# Reshaping a Nanobody Surface Around a Phenylalanine Pair

Two neighboring phenylalanines formed the most distinctive feature of this site: a greasy, aromatic patch offered by a loop of the target. Around them lay a tyrosine, a tryptophan, a valine and a histidine from nearby strands. The target was a NusG-like N-terminal domain-containing protein from Alphaproteobacteria; NusG proteins are transcription factors that associate with RNA polymerase. The binder was a nanobody, numbered sequentially along its chain.

Target sequence: MVVSSDTSKWYVVHCHSGFEKKVADAIMDEAKKVELEDFINEVSVPTQAVVEVRRGVRVNSEKKFFPGYVLVKMVMNDDTWHLVRDIPKVSNF

Starting binder sequence: EVQLVESGGGLVQPGGSLRLSCAASGYTFSRLLLGWYRQAPGKGREFVAAIAPGGGPTYADSVKGRFTISRDNSKNTVYLQMNSLRAEDTAVYYCAALPVDAGSSLYWGQGTQVTVSS

Here is the predicted structure of the unmutated complex.
């Protein structure tokens, strides 16, 4: 199947705060399982790299910009919509 | 590029209310994830609230039930209604925006001071 990248758009998935990585991973895993990976192009958790000082030591870490949100680049259709909506801890799409 | 201008800060008594506004320009407003952060003197910048284009808000635990984030797409403006204010809410409040269409940089406003003191 050939999927035009011109039909993919970015969507915001609202999920339970603290579950962003789990939701992102589950979207990609489920897309593979049901053979929709050609329609779900990219899943991203908005983060910013931050250098923190912990116990006097500089540590690189990622901080979530917007807790409770996952960004998905995908083709919107009934199958992809239901795939995302059915992921545990997704509140809205 | 996205430009963000905050307003509405000021001095308020404990228990009082204040509404912050942030006007956004330079990008399609309906494609922005929008939020508020705050920074008290000597502390790091702290997440307060965010709102998706479709209106699903997320709040820091410390402000749930007291603060309400909302957006008005007709005015390209995001709001933070702050009720039951406490001394610990004293900070510079920053508007933040993330365009959802791109591998995006986060954009910040200049900040507006909120001081809660009797």
């Amino acid at each position: 199947m050939v999927v035009s990248s011109d039909t993919s758009k970015w969507y915001v998935v609202h999920c339970h705060s603290g579950f962003e990585k789990k939701v992102a991973d589950a979207i990609m895993d489920e897309a593979k399982k049901v053979e929709l990976e050609d329609f779900i192009n990219e899943v991203s958790v908005p983060t910013q790299a931050v250098v923190e000082v912990r116990r006097g030591v500089r540590v690189n870490s990622e901080k979530k910009f917007f807790p409770g949100y996952v960004l998905v680049k995908m083709v919107m259709n009934d199958d992809t919509w239901h795939l995302v909506r059915d992921i545990p801890k997704v509140s809205n799409f | 590029e996205v430009q963000l201008v905050e307003s509405g800060g000021g001095l308020v008594q404990p228990g009082g209310s204040l509404r912050l506004s942030c006007a956004a320009s330079g990008y399609t407003f309906s494609r922005l994830l929008l939020g508020w952060y705050r920074q008290a003197p000597g502390k790091g910048r702290e997440f307060v609230a965010a709102i998706a284009p479709g209106g699903g808000p997320t709040y820091a635990d410390s402000v749930k039930g007291r603060f309400t984030i909302s957006r008005d797409n007709s005015k390209n403006t995001v709001y933070l209604q702050m009720n039951s204010l406490r001394a610990e809410d004293t900070a510079v409040y920053y508007c933040a925006a993330l365009p959802v269409d791109a591998g995006s940089s986060l954009y910040w406003g200049q900040g507006t001071q909120v001081t809660v003191s009797s």

The phenylalanines were target Phe65 and Phe66. In the starting binder, Leu33 (CDR1), Ala50 (CDR2) and Leu98 and Leu106 (CDR3) packed against one or both. Arg31 hydrogen-bonded to the backbone of target Trp10, and Thr58 reached target His14, Pro67 and Tyr69. Structures and outcomes alike were computed; no experiment has tested any of these effects.

Each mutant below was built from the reference, meaning the best design so far, and compared with it.

## 1. P57K, A96K and L98V

Three replacements were made together. Pro57, in CDR2, gave a backbone hydrogen bond to target His14; Ala96, in CDR3, only grazed Phe66; Leu98, also in CDR3, packed on Pro46 and Phe66. The combined effect on binding was predicted to be strongly detrimental, so the starting design remained the reference. The mutant had no reliably modelled position on the target, so its contacts could not be read. Two added positive charges, one beside an aromatic patch, may have been unwelcome, but the trial did not separate the three changes.

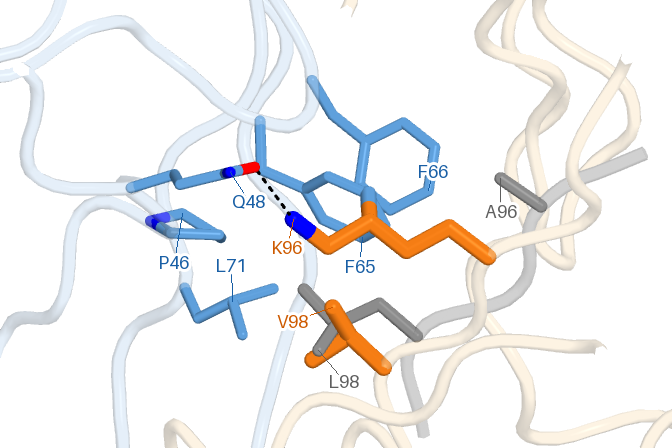
Close-up of L98V and A96K near target Pro46, Phe65 and Phe66, with the old side chains in gray, the new ones in orange and the target's residues in blue. In every panel, a dashed line is a polar contact in that particular model; the text counts only contacts that most of the models share.

## 2. A52G, G56T and L106Q

In CDR2, Ala52 packed on target Tyr69, and Gly56 gave that residue a backbone hydrogen bond. In CDR3, Leu106 packed on Phe65 and Phe66. Once all three replacements were introduced, the binder became, by prediction, a tighter one, and this mutant became the reference. Gly52 now made a backbone hydrogen bond to Tyr69. Thr56 kept its own, packed on His14 and hydrogen-bonded to Asn92. Gln106 still packed on Phe65 and bonded to the backbone of Thr47. The added polar contacts probably helped, though credit could not be divided among the three.

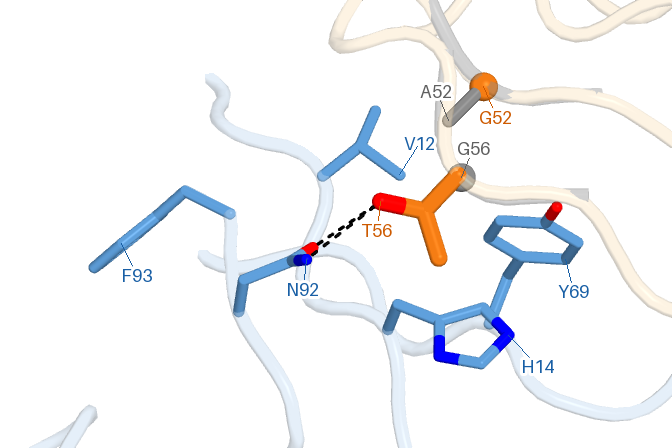
Close-up of G56T and A52G beside target His14, Tyr69 and Asn92.

## 3. G35K

Gly35, at the end of CDR1, barely met target Phe66. For G35K, predicted affinity was far lower than the reference's, and the replacement was dropped. No dependable pose emerged from which to read new contacts. A plausible reason is size and charge: lysine put a long, positively charged chain where there had been none, close to an aromatic residue.

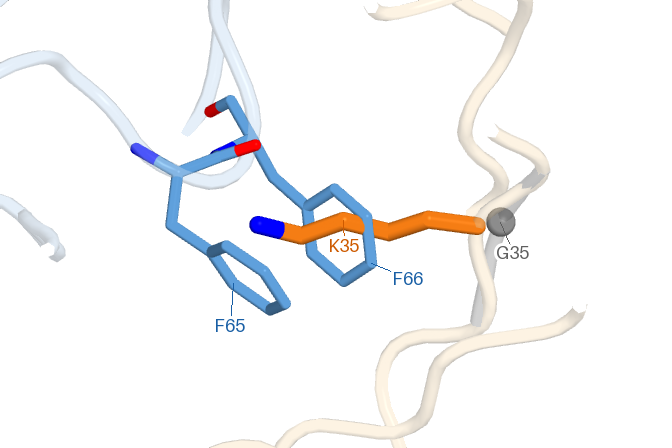
Close-up of G35K, with the variant laid onto the earlier design's pose near target Phe65 and Phe66.

## 4. R31K, L33Y and I51L

Arg31 hydrogen-bonded to the backbone of target Trp10, Leu33 packed on Phe66 and Tyr69, and Ile51, in CDR2, lightly touched Tyr69. The triple mutant was judged likely to be a much looser binder than the reference, which stood unchanged. Its placement on the target was too uncertain to show what replaced the old contacts. Tyrosine's greater bulk and polarity may have suited Leu33's greasy surroundings poorly, but any of the three changes could have been responsible.

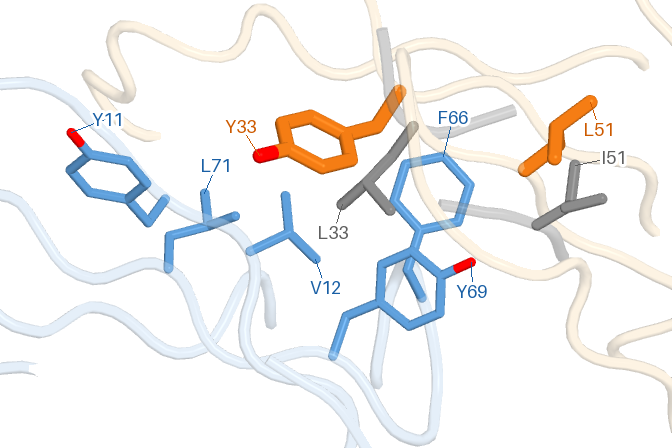
Close-up of L33Y and I51L near target Val12, Phe66 and Tyr69.

## 5. T58L

Thr58, in CDR2, did several jobs: its side chain hydrogen-bonded to target His14 and to the backbone of Pro67, and it packed on Pro67 and Tyr69. The effect of T58L on binding was predicted to be severely detrimental, and threonine was kept. The mutant's interface could not be modelled with confidence. Leucine's side chain cannot form hydrogen bonds, so losing those two is the likeliest explanation.

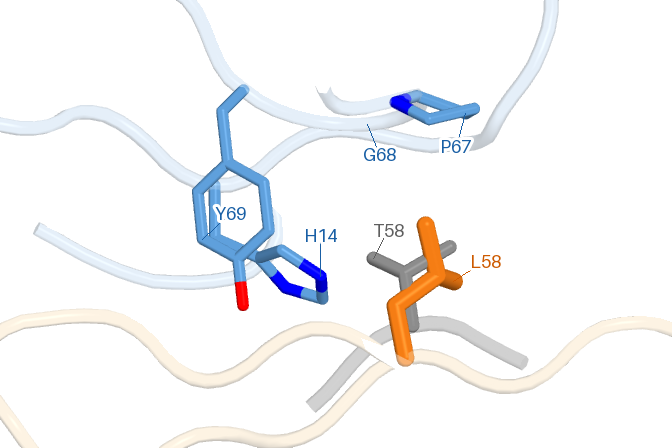
Close-up of T58L among target His14, Pro67 and Tyr69.

## 6. A97P

Ala97, in CDR3, sat at the edge of the phenylalanine pair and made only slight contact with it. Once A97P was introduced, the binder became a far weaker one by prediction, and the reference was retained. No trustworthy set of new contacts was available. So little had been touching at this position that lost contact hardly explains the drop; proline's rigid ring may instead have disturbed the loop.

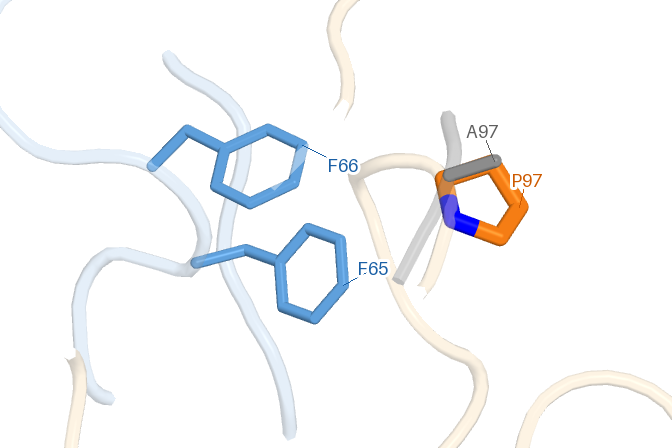
Close-up of A97P, with the variant laid onto the earlier design's pose near target Phe65 and Phe66.

## 7. L33M, L34P and G52N

Leu33 packed on target Phe66 and Tyr69, its neighbor Leu34 just brushed Phe66, and Gly52 gave a backbone hydrogen bond to Tyr69. Predicted affinity for this triple mutant was far lower than the reference's, and none of the replacements was carried forward. Again the model settled on no clear arrangement. Proline within CDR1 is one suspect, because it restricts the backbone, but the trial could not single it out.

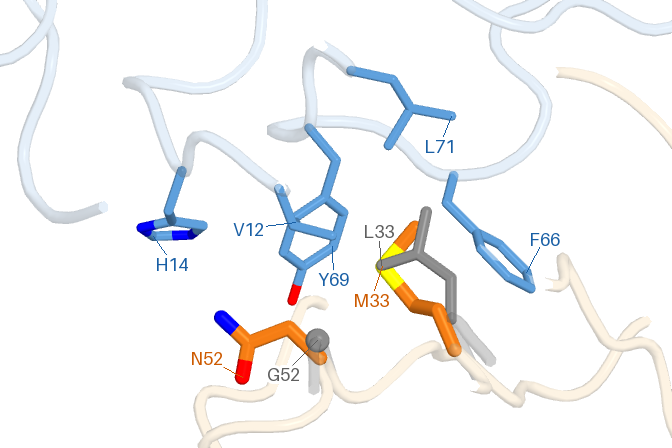
Close-up of L33M and G52N near target Val12, Phe66 and Tyr69.

## 8. V100I

Val100, in CDR3, packed on target Val12. The V100I mutant was predicted to bind about as well as the reference, which was left as it was. Ile100 kept the Val12 contact and added Leu71. Meanwhile Asp101 and Ala102 no longer packed on Trp10, and Gln106 lost its hydrogen bond to the backbone of Thr47. The slightly larger greasy side chain seems to have gained about as much as its neighbors gave up.

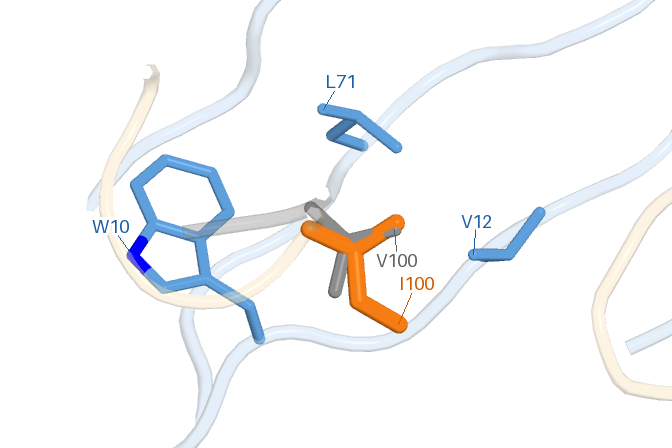
Close-up of V100I beside target Trp10, Val12 and Leu71.

## 9. L34F, G52N and P53K

Leu34 skimmed target Phe66, Gly52 made its backbone hydrogen bond to Tyr69, and Pro53, in CDR2, packed on Val12. With all three replaced, the mutant was expected to be a much looser binder than the reference, and all were discarded. Its new contacts could not be assigned. Swapping Pro53 for a charged lysine beside greasy Val12 may have hurt, although the other two changes were equally open to blame.

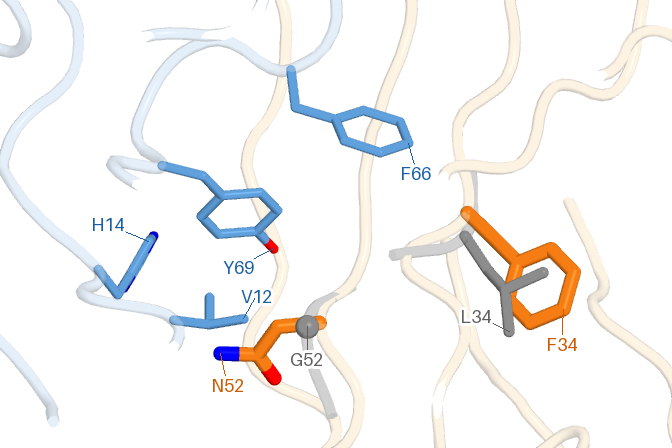
Close-up of G52N and L34F near target Val12, Phe66 and Tyr69.

## 10. G35S

Gly35 was replaced again, this time by a small polar residue, at the same lightly touched spot near target Phe66. The effect of G35S on binding was predicted to be strongly detrimental, and glycine stayed. Ser35 did pack on Phe66, but Tyr37 and Phe47 stopped doing so, and Tyr37 lost its hydrogen bond to Gln48. Even a small side chain here appears to have cost the framework residues their hold.

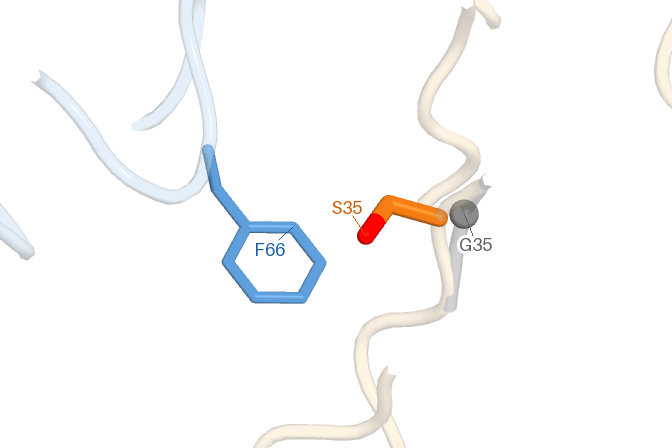
Close-up of G35S facing target Phe66.

## 11. Q106S

Gln106 packed on target Phe65 and hydrogen-bonded to the backbone of Thr47. Once Q106S was introduced, the binder became neither tighter nor weaker by prediction, and glutamine was kept. Ser106 still packed on Phe65 but, being shorter, no longer reached Thr47; Tyr37 also lost its hydrogen bond to Gln48. The Thr47 bond therefore seems dispensable.

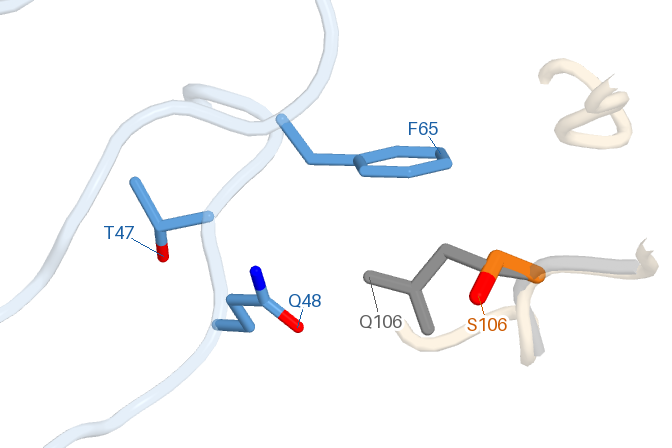
Close-up of Q106S near target Thr47 and Phe65.

## 12. T58P

At Thr58, with its hydrogen bonds to target His14 and the Pro67 backbone and its packing on Pro67 and Tyr69, proline was tried. Predicted affinity for T58P was lower than the reference's, so threonine remained. Pro58 packed only on Tyr69. Nearby, Ala50 and Thr56 lost backbone hydrogen bonds to Tyr69, while Thr56 gained one to His14. Like leucine, proline has no side-chain hydrogen-bonding group, which probably explains much of the loss.

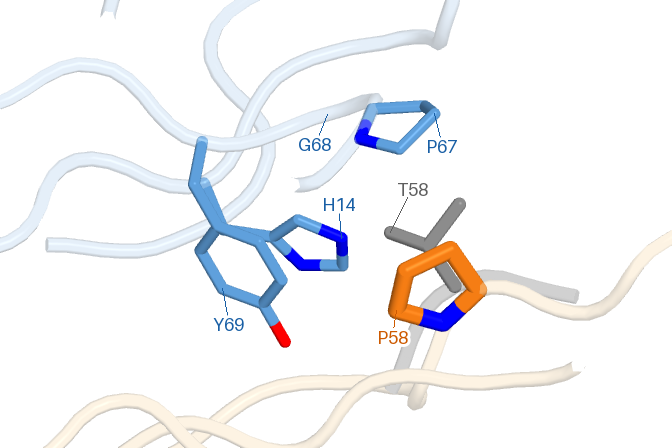
Close-up of T58P among target His14, Pro67 and Tyr69.

## 13. G52R

Gly52 contributed a backbone hydrogen bond to target Tyr69. The G52R mutant was predicted to be a far looser binder than the reference, and it was set aside. Arg52 was not short of contacts: it bonded to the Val12 backbone and to Asn92, and packed on Val12 and Tyr69. But Pro53 lost Val12, Pro57 lost His14, and Thr58 no longer packed on Pro67. The large side chain probably displaced its neighbors.

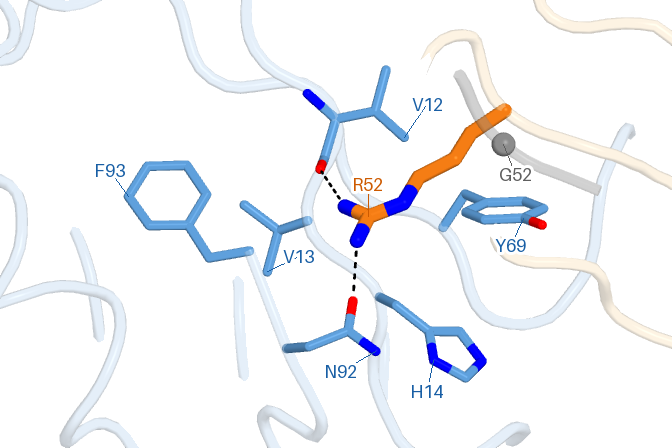
Close-up of G52R near target Val12, Tyr69 and Asn92.

## 14. R31P, D101E and Q106D

Arg31 held the backbone of target Trp10, Asp101 packed on Trp10, and Gln106 served Thr47 and Phe65. The combined effect on binding was predicted to be strongly detrimental, and the reference did not change. Pro31 and Asp106 kept no lasting contact, Glu101 hardly met Trp10, and Tyr37 and Phe47 lost Phe66. Proline could not replace arginine's side-chain hydrogen bond, a likely part of the loss, but the three effects remained entangled.

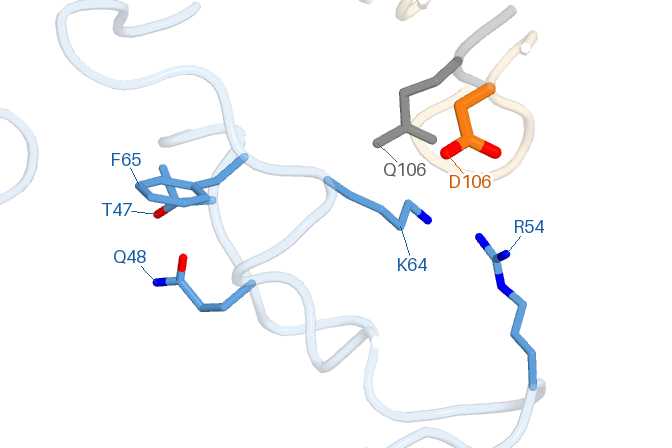
Close-up of Q106D near target Thr47, Lys64 and Phe65.

## 15. L98V

Leu98 packed on target Pro46, Phe65 and Phe66; here its replacement by valine was tested alone. Once L98V was introduced, the binder became a tighter one by prediction, and Val98 entered the reference. It touched the same three residues, while Val100 gained packing on Trp10 and Ala102 lost it. A smaller greasy side chain may simply have fitted better, though the contacts barely explain the gain.

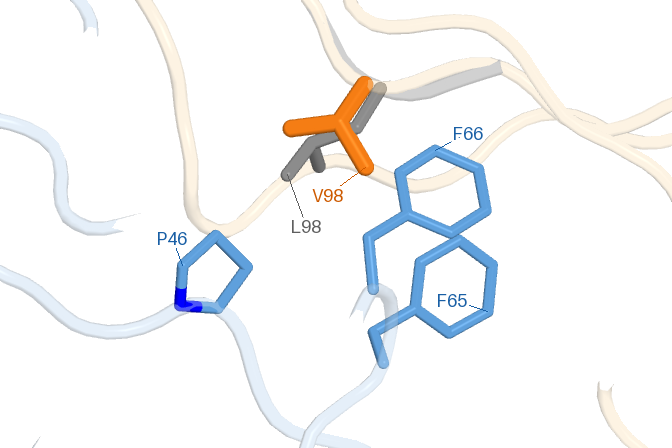
Close-up of L98V against target Pro46, Phe65 and Phe66.

## 16. P57F

Pro57 gave a backbone hydrogen bond to target His14. Predicted affinity for P57F was higher than the reference's, and Phe57 was carried forward. Its backbone now bonded to both His14 and Tyr69. Thr56 gained a hydrogen bond to Tyr69 and packed on Tyr69 and Asn92, but lost its hydrogen bond to Asn92; Ala50 and Thr58 lost backbone bonds to Tyr69. Phenylalanine's ring made no listed contact, so the benefit may have come through the rearranged loop.

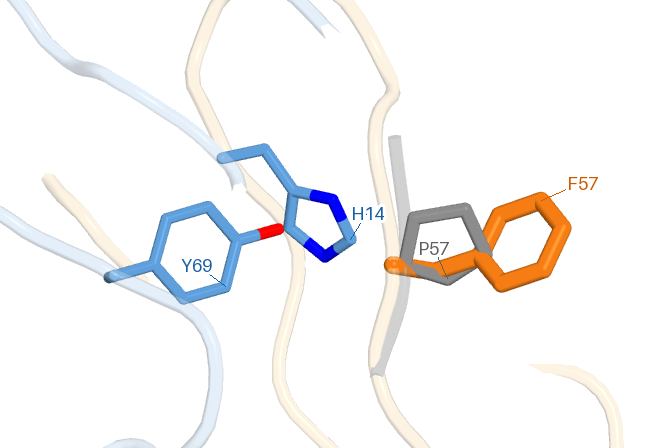
Close-up of P57F near target His14 and Tyr69.

## 17. L34Y

Leu34 only brushed target Phe66. The L34Y mutant was predicted to be a much looser binder than the reference, and leucine was retained. Tyr34 touched Phe66 just as lightly, and the only listed loss was Val98's packing on Pro46. That is too little to explain so large a drop; tyrosine's added bulk and polarity may have strained the binder itself.

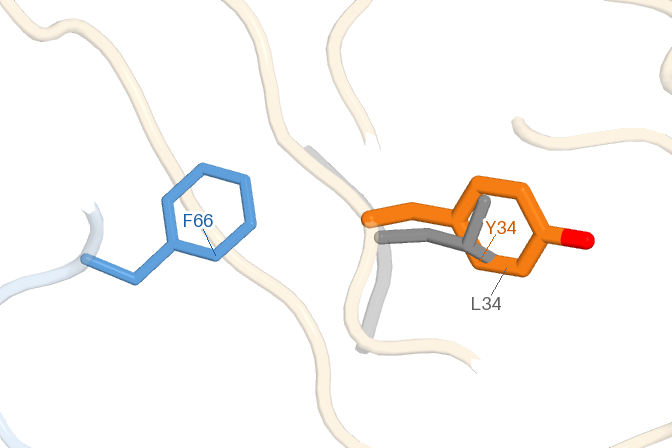
Close-up of L34Y near target Phe66.

## The final design and what the site wants

The overall best design was the reference after P57F, carrying A52G, G56T, L106Q, L98V and P57F. It was predicted to bind far better than the starting design.

Final binder sequence: EVQLVESGGGLVQPGGSLRLSCAASGYTFSRLLLGWYRQAPGKGREFVAAIGPGGTFTYADSVKGRFTISRDNSKNTVYLQMNSLRAEDTAVYYCAAVPVDAGSSQYWGQGTQVTVSS

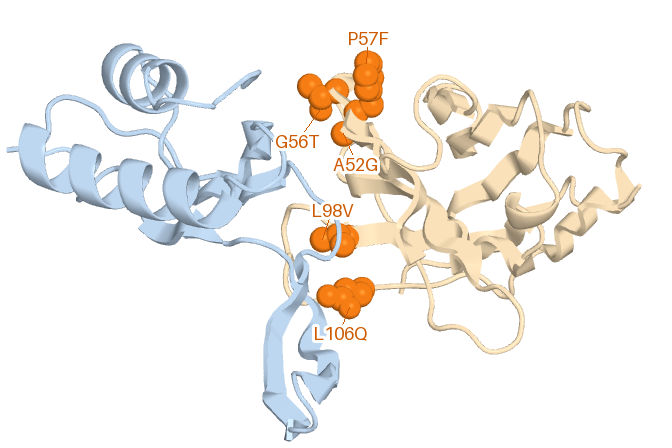
The whole final complex, with the target in pale blue, the binder in pale orange and the side chains that differ from the start shown as orange spheres.

The predictions favored compact, greasy side chains against the target's phenylalanine pair and its surroundings: leucine at 33, alanine at 50, valine at 98, and valine or isoleucine at 100. Tyr37 and Phe47 supported them from the framework. Threonine at 58 was the clearest polar requirement, since neither leucine nor proline could replace its hydrogen bonds. Threonine at 56 and phenylalanine at 57 suited the His14 and Tyr69 side of the site, although G56T was never tested alone. At 106, glutamine and serine were predicted to be equivalent.

The predictions also favored leaving Gly35 bare, keeping Leu34 and Ala97, and avoiding a bulky residue at 52, where arginine alone was costly. Other warnings are weaker because the changes came in groups: lysine at 53, 57 or 96, aspartate at 106, asparagine at 52, and substitutes for Arg31 or Leu33. The broader lesson is that new contacts did not guarantee a better prediction: Arg52 and Ser35 each gained some while their neighbors lost others.